Interviewer: The target is a type III pantothenate kinase from Oscillospiraceae, an enzyme from the pathway that makes coenzyme A; the chain may be one domain of it.
Target sequence: MQRGPPLNFMMEKALARLLGKPPMVVGPGVRTGLNIRLAVQSQVGADIVADAVAALEKFEPPIVTIDMGTATTIGVISEGRNYEGGMLLPGVNVSLEALSRRAAQLPAISLQHPKVLIGKTTEDCMRSGIVYGTAGMLDGVIDRIREQFSGRTLSVVATGGNAPVIVKYCRNKIVYDKYLLMDGLWAIYQKNK
Starting binder, 63 residues: MSEKEKYKEFEEFYEFLMRLYKAGFLTLEQVIRNLEQFLEKIGNPELEAFFEANFGDGSLFRR

Predicted starting complex, target first:
Amino acid sequence: MQRGPPLNFMMEKALARLLGKPPMVVGPGVRTGLNIRLAVQSQVGADIVADAVAALEKFEPPIVTIDMGTATTIGVISEGRNYEGGMLLPGVNVSLEALSRRAAQLPAISLQHPKVLIGKTTEDCMRSGIVYGTAGMLDGVIDRIREQFSGRTLSVVATGGNAPVIVKYCRNKIVYDKYLLMDGLWAIYQKNK
Amino acid sequence: MSEKEKYKEFEEFYEFLMRLYKAGFLTLEQVIRNLEQFLEKIGNPELEAFFEANFGDGSLFRR
């Protein structure tokens, strides 16, 4: 029986061949320029930090970041480059998968623009519920965050593969930035090179 | 940015992202996705072709 090497081993070998040297393995001593106001900083993923760094380069605080990937991560950034904290939710595809796995006779569907608000078929009900429901949740969360800032104008930026479908149905102004995470990682790289 | 400078920046950004991965701050999928996005922005057909050939098959990543 043939065994393949682990994915990360194969990727490291392929990149080493392209670049002509082995990849370097070190722990990060990473400057971010953020004041992180979380209770446990050791649990902050690089994606959360990078989204915030990129957002601060592009928008004026207070800022809300919405990263719609495997999880939906909402971050809040205030003046003085303070990362105030955030919210974690299941991602849209995780929620759709959970629905079809836990309720009998529901099909697996992909995330798409709903045809109608009030569905009349199983698929239309599922699609409308997830898209309008997620958009409504984001609007409700943004409105509550705005109240924490005494009604000030928020800069709201969204990223992640599911964001384009969802943000269209939000009532709040949300800027979509496909490259937010990568731009943030690049900015952090520049600060530490 | 010259083509040689693009290769150097790709290598250095890759090494930085791999440091974050090894420290547990990124997943390997995040490293690959962000390298792909970097290549999309800087535009280098040779690196893009290499990346697609080595990392872009459907068994490694979903799009």
């Amino acid at each position: 029986m043939q065994r393949g090497p682990p994915l990360n081993f194969m990727m490291e070998k392929a990149l080493a061949r392209l670049l002509g040297k082995p990849p370097m393995v070190v722990g990060p001593g990473v400057r971010t320029g953020l004041n992180i106001r979380l209770a446990v900083q050791s649990q902050v993923g690089a994606d959360i930090v990078a989204d915030a760094v990129a957002a601060l380069e592009k928008f004026e605080p207070p800022i809300v970041t919405i990263d719609m990937g495997t999880a939906t991560t909402i971050g809040v950034i205030s003046e003085g480059r303070n990362y105030e904290g955030g919210m974690l939710l299941p991602g849209v595809n995780v929620s759709l998968e959970a629905l079809s796995r836990r309720a009998a006779q529901l099909p697996a569907i992909s995330l798409q623009h709903p045809k109608v608000l009030i569905g009349k078929t199983t698929e239309d009900c599922m699609r409308s519920g997830i898209v309008y429901g997620t958009a409504g949740m984001l609007d409700g969360v943004i409105d509550r965050i705005r109240e924490q800032f005494s009604g000030r104008t928020l800069s709201v930026v969204a990223t992640g593969g599911n964001a384009p479908v969802i943000v269209k149905y939000c009532r709040n102004k949300i800027v979509y930035d496909k490259y937010l995470l990568m731009d943030g990682l690049w900015a952090i790289y520049q600060k530490n090179k | 940015m010259s083509e040689k400078e693009k290769y150097k920046e790709f290598e250095e950004f890759y090494e930085f992202l791999m440091r974050l991965y090894k420290a547990g701050f990124l997943t390997l999928e995040q490293v690959i996705r962000n390298l792909e996005q970097f290549l999309e922005k800087i535009g280098n057909p040779e690196l893009e072709a290499f990346f697609e050939a080595n990392f872009g098959d459907g068994s490694l990543f979903r799009r």
How does this starting design sit on the target?

Designer: It is a small bundle of three helices, and the first two do most of the work. On helix 1, the binder's Phe13 and Phe16 lie against a greasy, aromatic stretch near the target's C-terminus: Met182, Leu185, Trp186, Ile188 and Tyr189. On helix 2, Asn34, Phe38 and Lys41 meet the same region, and Lys41 also pairs with the target's Asp183. The loop between them runs beside the target's Ala46, and Phe55 on helix 3 touches Met11. All of this is modelled: the poses and the binding effects are plausible, but they are computed predictions, not measurements.

Interviewer: Take the first variant, glutamate 12 to serine. Glu12 is on helix 1, hydrogen-bonded to the target's Tyr189.

Designer: It is predicted to be harmless, scoring level with the template, which stays as it is. Ser12 still hydrogen-bonds to Tyr189 and rests against it. The likely reason is that a small polar group is enough here, and the negative charge adds little.

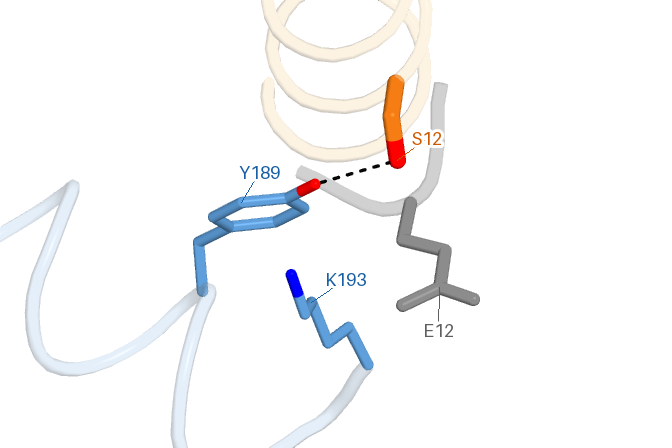
Glutamate 12 to serine on the binder, old side chain gray and new one orange, with the target's Tyr189 and Lys193 in blue. The close-ups each come from a single predicted structure, whose polar contacts are dashed; a bond that most other predictions lack is treated as absent in the text.

Interviewer: The next variant pairs two substitutions: phenylalanine 25 to glutamine in the loop, and asparagine 34 to isoleucine in the middle of helix 2.

Designer: Computed binding goes up by a large margin, and both substitutions enter the template. Phe25 offers only a backbone hydrogen bond to the target's Ala46, while Gln25 lays its side chain against that residue. Asn34 touches Leu181, Met182 and Leu185 and hydrogen-bonds to the backbone of Met182; Ile34 gives up that bond but keeps the same neighbors. A greasy side chain probably suits those neighbors better than an amide, though the pair can't be separated here.

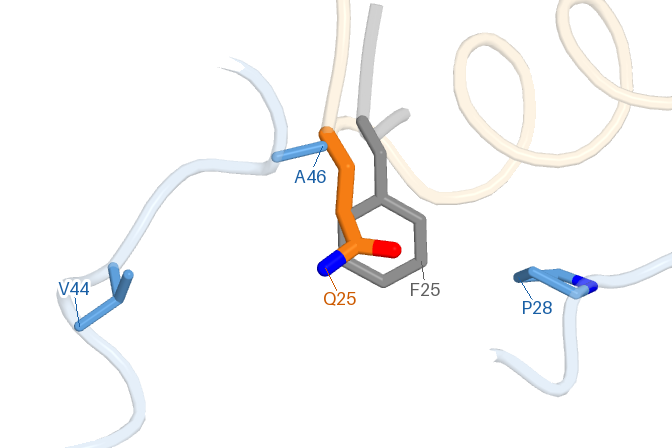
Phenylalanine 25 to glutamine, with the target's Pro28, Val44 and Ala46.

Interviewer: Now isoleucine 32 to leucine with lysine 41 to tryptophan, both on helix 2.

Designer: The modelled interface deteriorates badly, so neither is kept. Residue 32 has no lasting target contact in either form. Lys41 lies along Tyr179 and Met182 and forms a salt bridge with Asp183; Trp41 loses all of that and leans on Trp186 instead. Losing a positive charge beside the target's aspartate is a plausible cause. The binder's Glu40 also drops its salt bridge with Lys178.

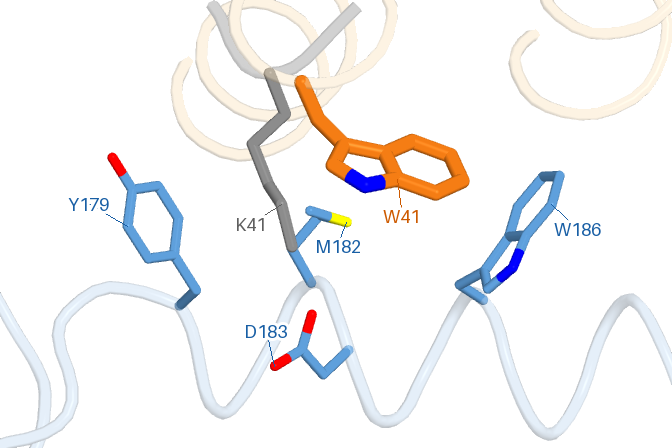
Lysine 41 to tryptophan, with the target's Tyr179, Met182, Asp183 and Trp186.

Interviewer: The following variant has three: tyrosine 14 to glutamine, glutamate 40 to asparagine, and phenylalanine 55 to tyrosine.

Designer: Together they make no real difference to the score, and the template is unchanged. Tyr14 gives up its packing on Met11, and Gln14 only grazes the target's Met10 and Ala14. Asn40 loses both the salt bridge with Lys178 and the hydrogen bond to Tyr179. Tyr55, by contrast, reaches Leu7 and Met10 as well as Met11. Gains and losses may cancel, but the set doesn't show which matter.

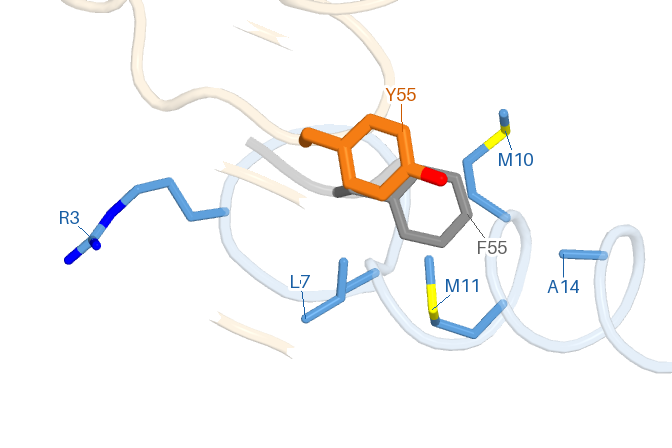
Phenylalanine 55 to tyrosine, with the target's Arg3, Leu7, Met10, Met11 and Ala14.

Interviewer: Position 34 comes up again, this time alone: isoleucine 34 to valine.

Designer: This one is predicted to improve binding, and Val34 joins the template. It touches the same Leu181, Met182 and Leu185 as isoleucine did, so its own contacts don't explain the gain. Perhaps the slightly smaller side chain sits more easily there. Elsewhere, the binder's Phe10 picks up Met11 as Tyr14 lets go of it, Arg19 meets Pro23, and Leu26 meets Asp47.

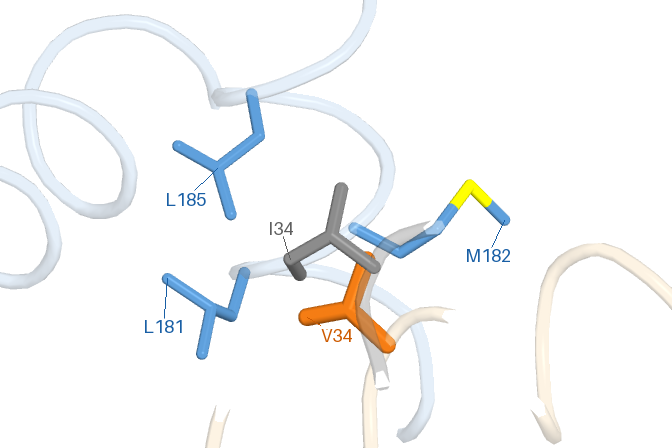
Isoleucine 34 to valine, with the target's Leu181, Met182 and Leu185.

Interviewer: What about tyrosine 14 to asparagine together with phenylalanine 16 to glutamine, both on helix 1?

Designer: Predicted to be harmful, and strongly so; the template keeps both aromatics. Phe16 packs against Met24, Leu185, Ile188 and Tyr189, whereas Gln16 holds only Met24 and Tyr189. Asn14 loses Leu15 and just brushes Ala14. The whole pose moves, and the binder's Leu17 and Leu20 lose contacts too. Putting a polar amide in a greasy pocket is the likelier fault, but the two changes come together.

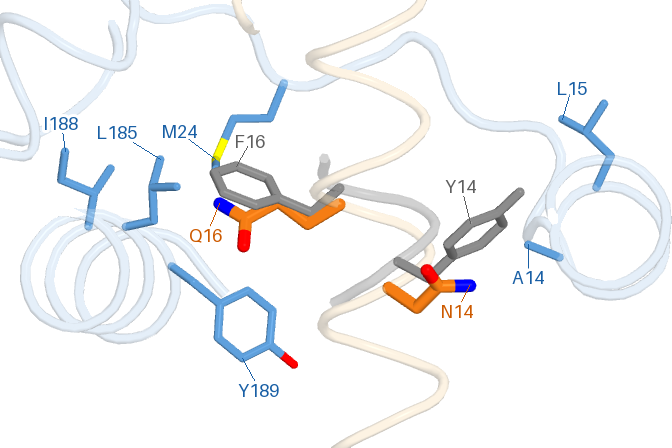
Tyrosine 14 to asparagine and phenylalanine 16 to glutamine, with the target's Ala14, Leu15, Met24, Leu185, Ile188 and Tyr189.

Interviewer: Next, three changes to asparagine: glutamate 11, glutamine 30 and glutamine 37.

Designer: The score hardly moves, and none is adopted. Asn37 keeps everything Gln37 has: the side-chain hydrogen bond to the backbone of Lys178 and the packing on Tyr179 and Met182. Asn30 loses a hydrogen bond to Asp47 but still lies against Asp47 and Leu181. Asn11 leaves Ala14. Asparagine carries the same amide as glutamine on a shorter chain, which may be why so much survives.

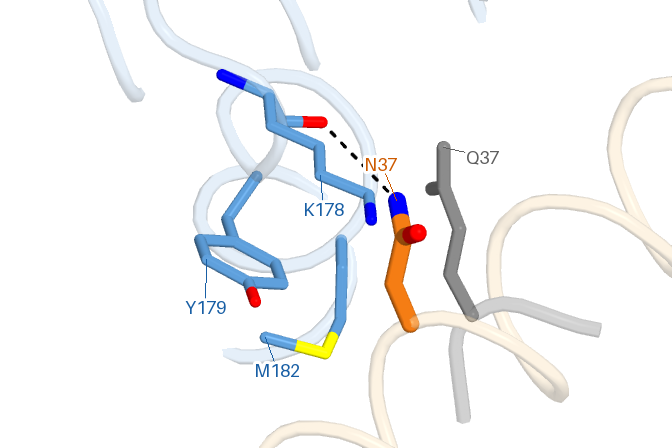
Glutamine 37 to asparagine, with the target's Lys178, Tyr179 and Met182.

Interviewer: Then glutamate 9 to alanine, tyrosine 14 to glutamine and isoleucine 32 to leucine, all in one variant.

Designer: It scores above the template, and all three are carried forward. On paper much is lost: Glu9's salt bridge with Lys193 and most of its packing on Trp186, and Tyr14's contact with Ala14 and Leu15. The visible gain is Leu32, which now reaches Met11, one greasy side chain against another. That may help, but the contacts don't account for the result, and no single change can claim it.

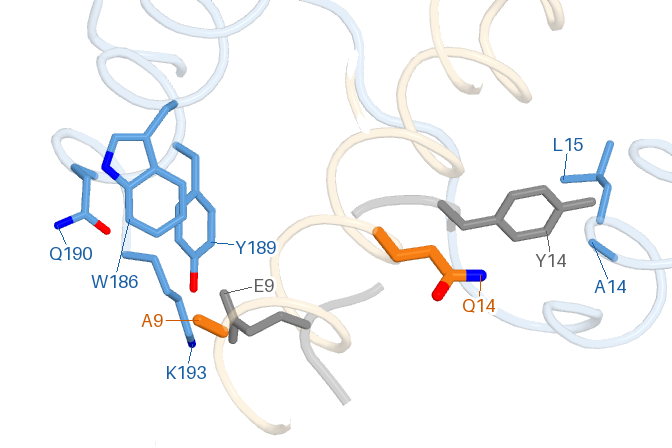
Glutamate 9 to alanine and tyrosine 14 to glutamine, with the target's Ala14, Leu15, Trp186, Tyr189, Gln190 and Lys193.

Interviewer: How do threonine 27 to serine and glutamine 30 to asparagine do as a pair?

Designer: They come out even with the template, which stands. Residue 27 touches nothing on the target before or after. Asn30 keeps Leu181 but loses Asp47 altogether. The pose shifts, with Gln25 and Leu26 leaving Ala46 while Arg33 settles on Leu181. The new contact may offset the lost ones.

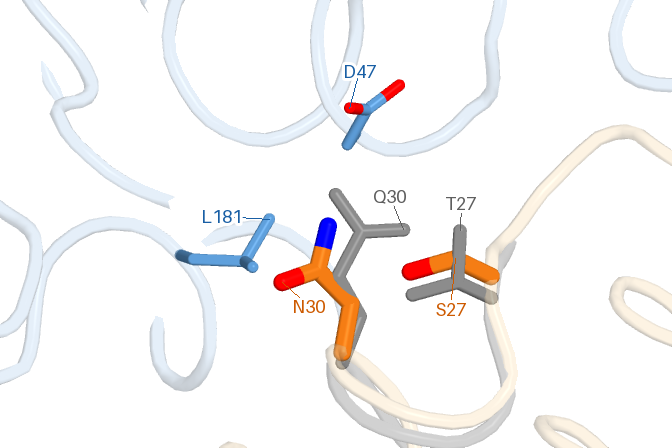
Threonine 27 to serine and glutamine 30 to asparagine, with the target's Asp47 and Leu181.

Interviewer: Another helix 2 set: glutamine 30 to asparagine, valine 34 to serine, leucine 39 to isoleucine.

Designer: Computed binding goes down, and the template is retained. Ser34 keeps Met182 but loses Leu181 and Leu185. Asn30 holds its hydrogen bond to Asp47 this time, and residue 39 has no target contact in either form. The small, polar serine among greasy neighbors is the natural suspect, though the loop also loses its packing on Ala46.

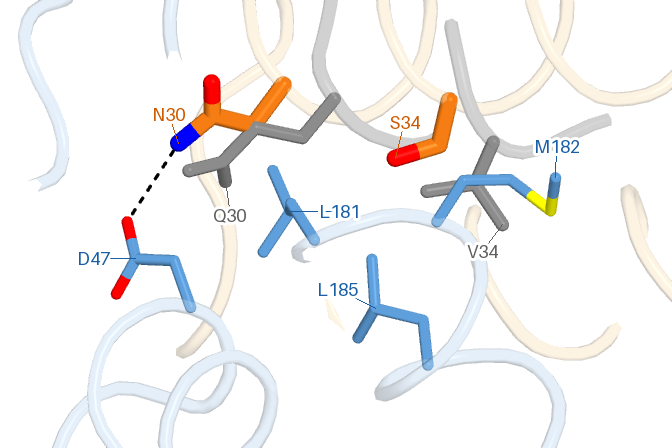
Glutamine 30 to asparagine and valine 34 to serine, with the target's Asp47, Leu181, Met182 and Leu185.

Interviewer: Leucine 20 to glutamine, near the end of helix 1, with glutamate 40 to threonine?

Designer: Predicted to impair binding; both are dropped. Leu20 packs on Met24 and Ala46. Gln20 trades that for side-chain hydrogen bonds to the backbone of Met24 and Val26, plus contact with Val25. Thr40 loses the salt bridge with Lys178 and the hydrogen bond to Tyr179. One reading is that the new hydrogen bonds don't repay the lost greasy packing, but the charge lost at 40 may share the blame.

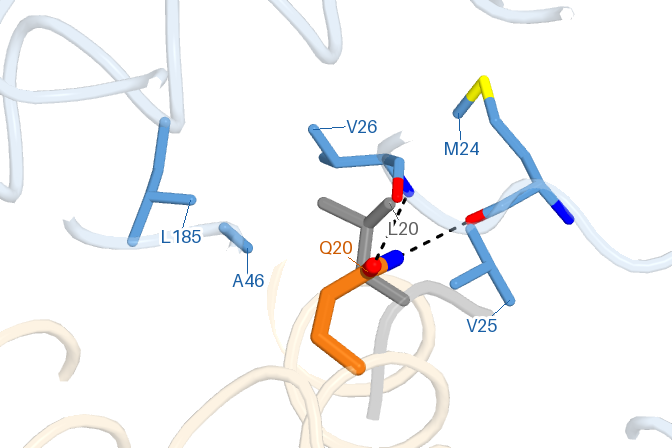
Leucine 20 to glutamine, with the target's Met24, Val25, Val26, Ala46 and Leu185.

Interviewer: Glutamate 11 to asparagine and leucine 39 to isoleucine, then.

Designer: No meaningful change is predicted, and the template stays put. Glu11 has no steady partner in the current template, and Asn11 merely grazes Met10. Residue 39 faces no target residue either way. With so little contact to alter, a flat result is unsurprising.

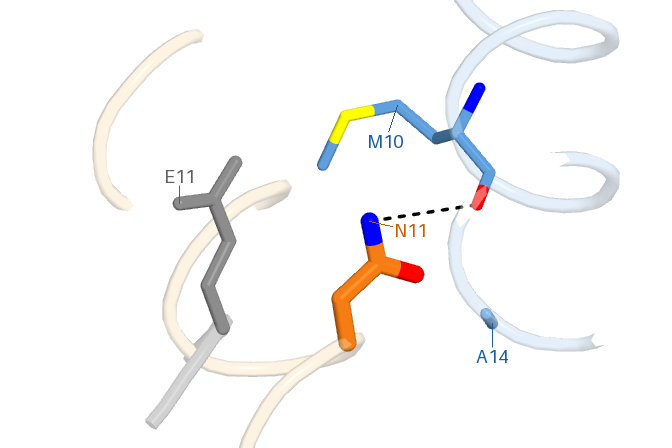
Glutamate 11 to asparagine, with the target's Met10 and Ala14.

Interviewer: Glutamate 15 to arginine flips a charge on helix 1, where Glu15 pairs with the target's Lys21.

Designer: It is predicted to be harmless, but isn't adopted. The salt bridge disappears, as expected with two positive charges, and Arg15 finds no steady partner. That suggests the Lys21 pairing contributes little to the computed binding.

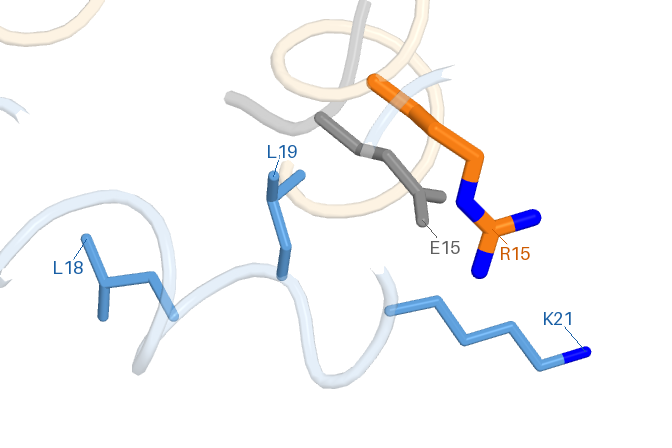
Glutamate 15 to arginine, with the target's Leu18, Leu19 and Lys21.

Interviewer: Tyrosine 21 to arginine with alanine 53 to lysine adds positive charge instead.

Designer: The modelled interface neither improves nor deteriorates, and the template is kept. Tyr21 and Ala53 have no steady target contact. Arg21 only comes near the target's Glu12, and Lys53 meets nothing. Both positions seem to lie outside the working interface.

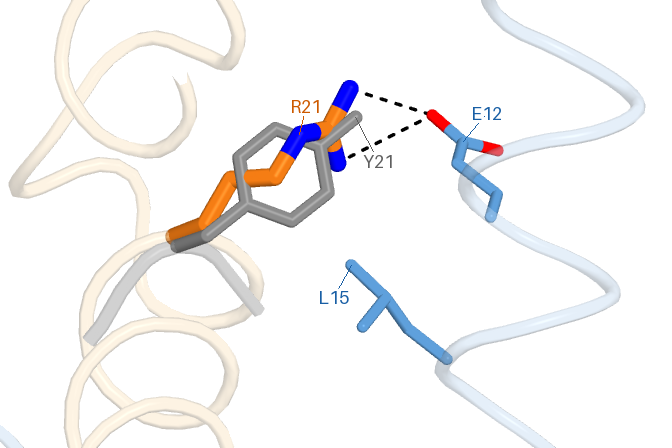
Tyrosine 21 to arginine, with the target's Glu12 and Leu15.

Interviewer: One variant touches all three segments: methionine 18 to glutamate, leucine 26 to phenylalanine, phenylalanine 55 to leucine.

Designer: It scores below the template and goes no further. Glu18 gives up packing on Leu15, and Leu55 no longer reaches Met11. Phe26 keeps Ala46, Asp47 and Leu185 and adds Leu181, yet the pose shifts and Gln25 loses its hydrogen bonds to Val44 and Ala46. A charge replacing a greasy side chain at 18 could well hurt, but the blame can't be divided.

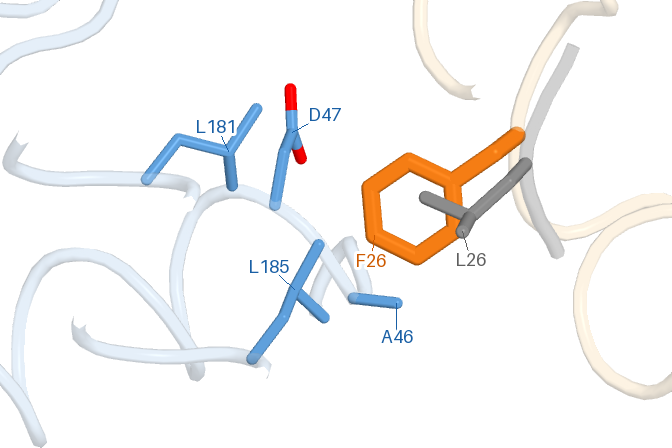
Leucine 26 to phenylalanine, with the old binder laid onto the new pose and the target's Ala46, Asp47, Leu181 and Leu185.

Interviewer: Phenylalanine 13 to leucine and phenylalanine 38 to histidine both face the target's Trp186.

Designer: Computed binding goes down sharply, so both phenylalanines remain. Leu13 keeps Trp186 but loses Leu185 and Tyr189; His38 keeps Trp186 but loses Met182. The pose shifts as well. Less greasy, aromatic surface against this patch is the probable cause, with the two shares unknown.

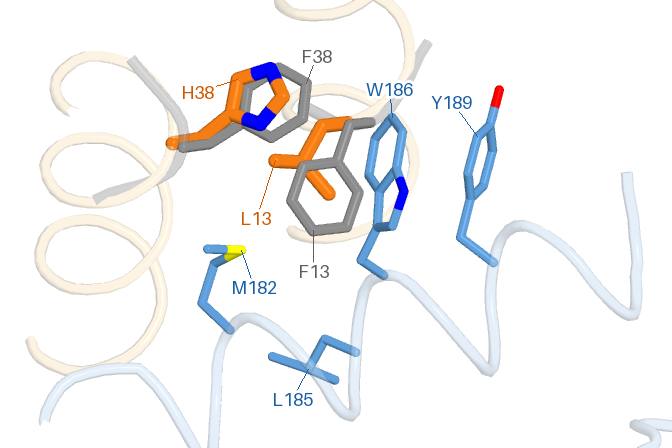
Phenylalanine 13 to leucine and phenylalanine 38 to histidine, with the target's Met182, Leu185, Trp186 and Tyr189.

Interviewer: And threonine 27 to serine by itself?

Designer: It is neutral by prediction, and the template is unchanged. Neither side chain has a target contact, and both are small and polar.

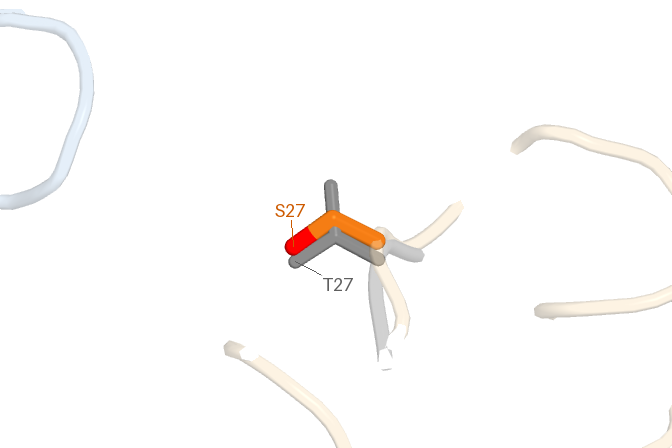
Threonine 27 to serine in the binder's loop, with no target residue close enough to be drawn.

Interviewer: Which design is the overall best, then?

Designer: The template as it stands after glutamate 9 to alanine, tyrosine 14 to glutamine and isoleucine 32 to leucine. It also carries glutamine 25 and valine 34, and its computed binding is far above the starting design's.
Best design: MSEKEKYKAFEEFQEFLMRLYKAGQLTLEQVLRVLEQFLEKIGNPELEAFFEANFGDGSLFRR

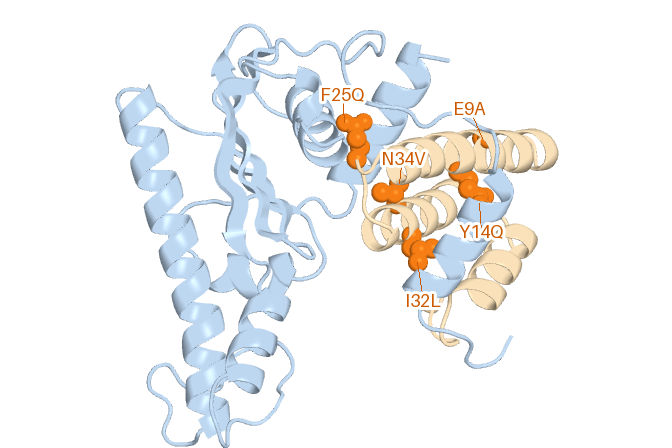
The whole complex, target pale blue and binder pale orange, with the side chains that differ from the start as orange spheres.

Interviewer: What does this target want from a binder?

Designer: The predictions favor a greasy, largely aromatic face against the target's Met182, Leu185, Trp186, Ile188 and Tyr189. Phenylalanine at 13, 16 and 38 supplies it, and the variants that shrink or polarize those positions fall far, though always in pairs. Position 34 wants a compact greasy side chain: valine beats isoleucine on its own, and serine appears in a losing set.

Around that core, keep Lys41 near Asp183; its replacement by tryptophan comes with a steep drop, and the leucine 32 tested beside it later sits in a winning set. Leucine at 20 looks worth keeping beside Met24 and Ala46, with some doubt because Glu40 changes too. Glutamine at 25 suits the strip by Val44 and Ala46, although it arrives together with a change at 34.

Polar contacts at the rim matter less: serine at 12 and arginine at 15 each cost nothing alone. Positions 11, 21, 27, 39 and 53 also look tolerant. What to avoid is a polar or charged side chain where the target is greasy, or trading Lys41's charge for bulk.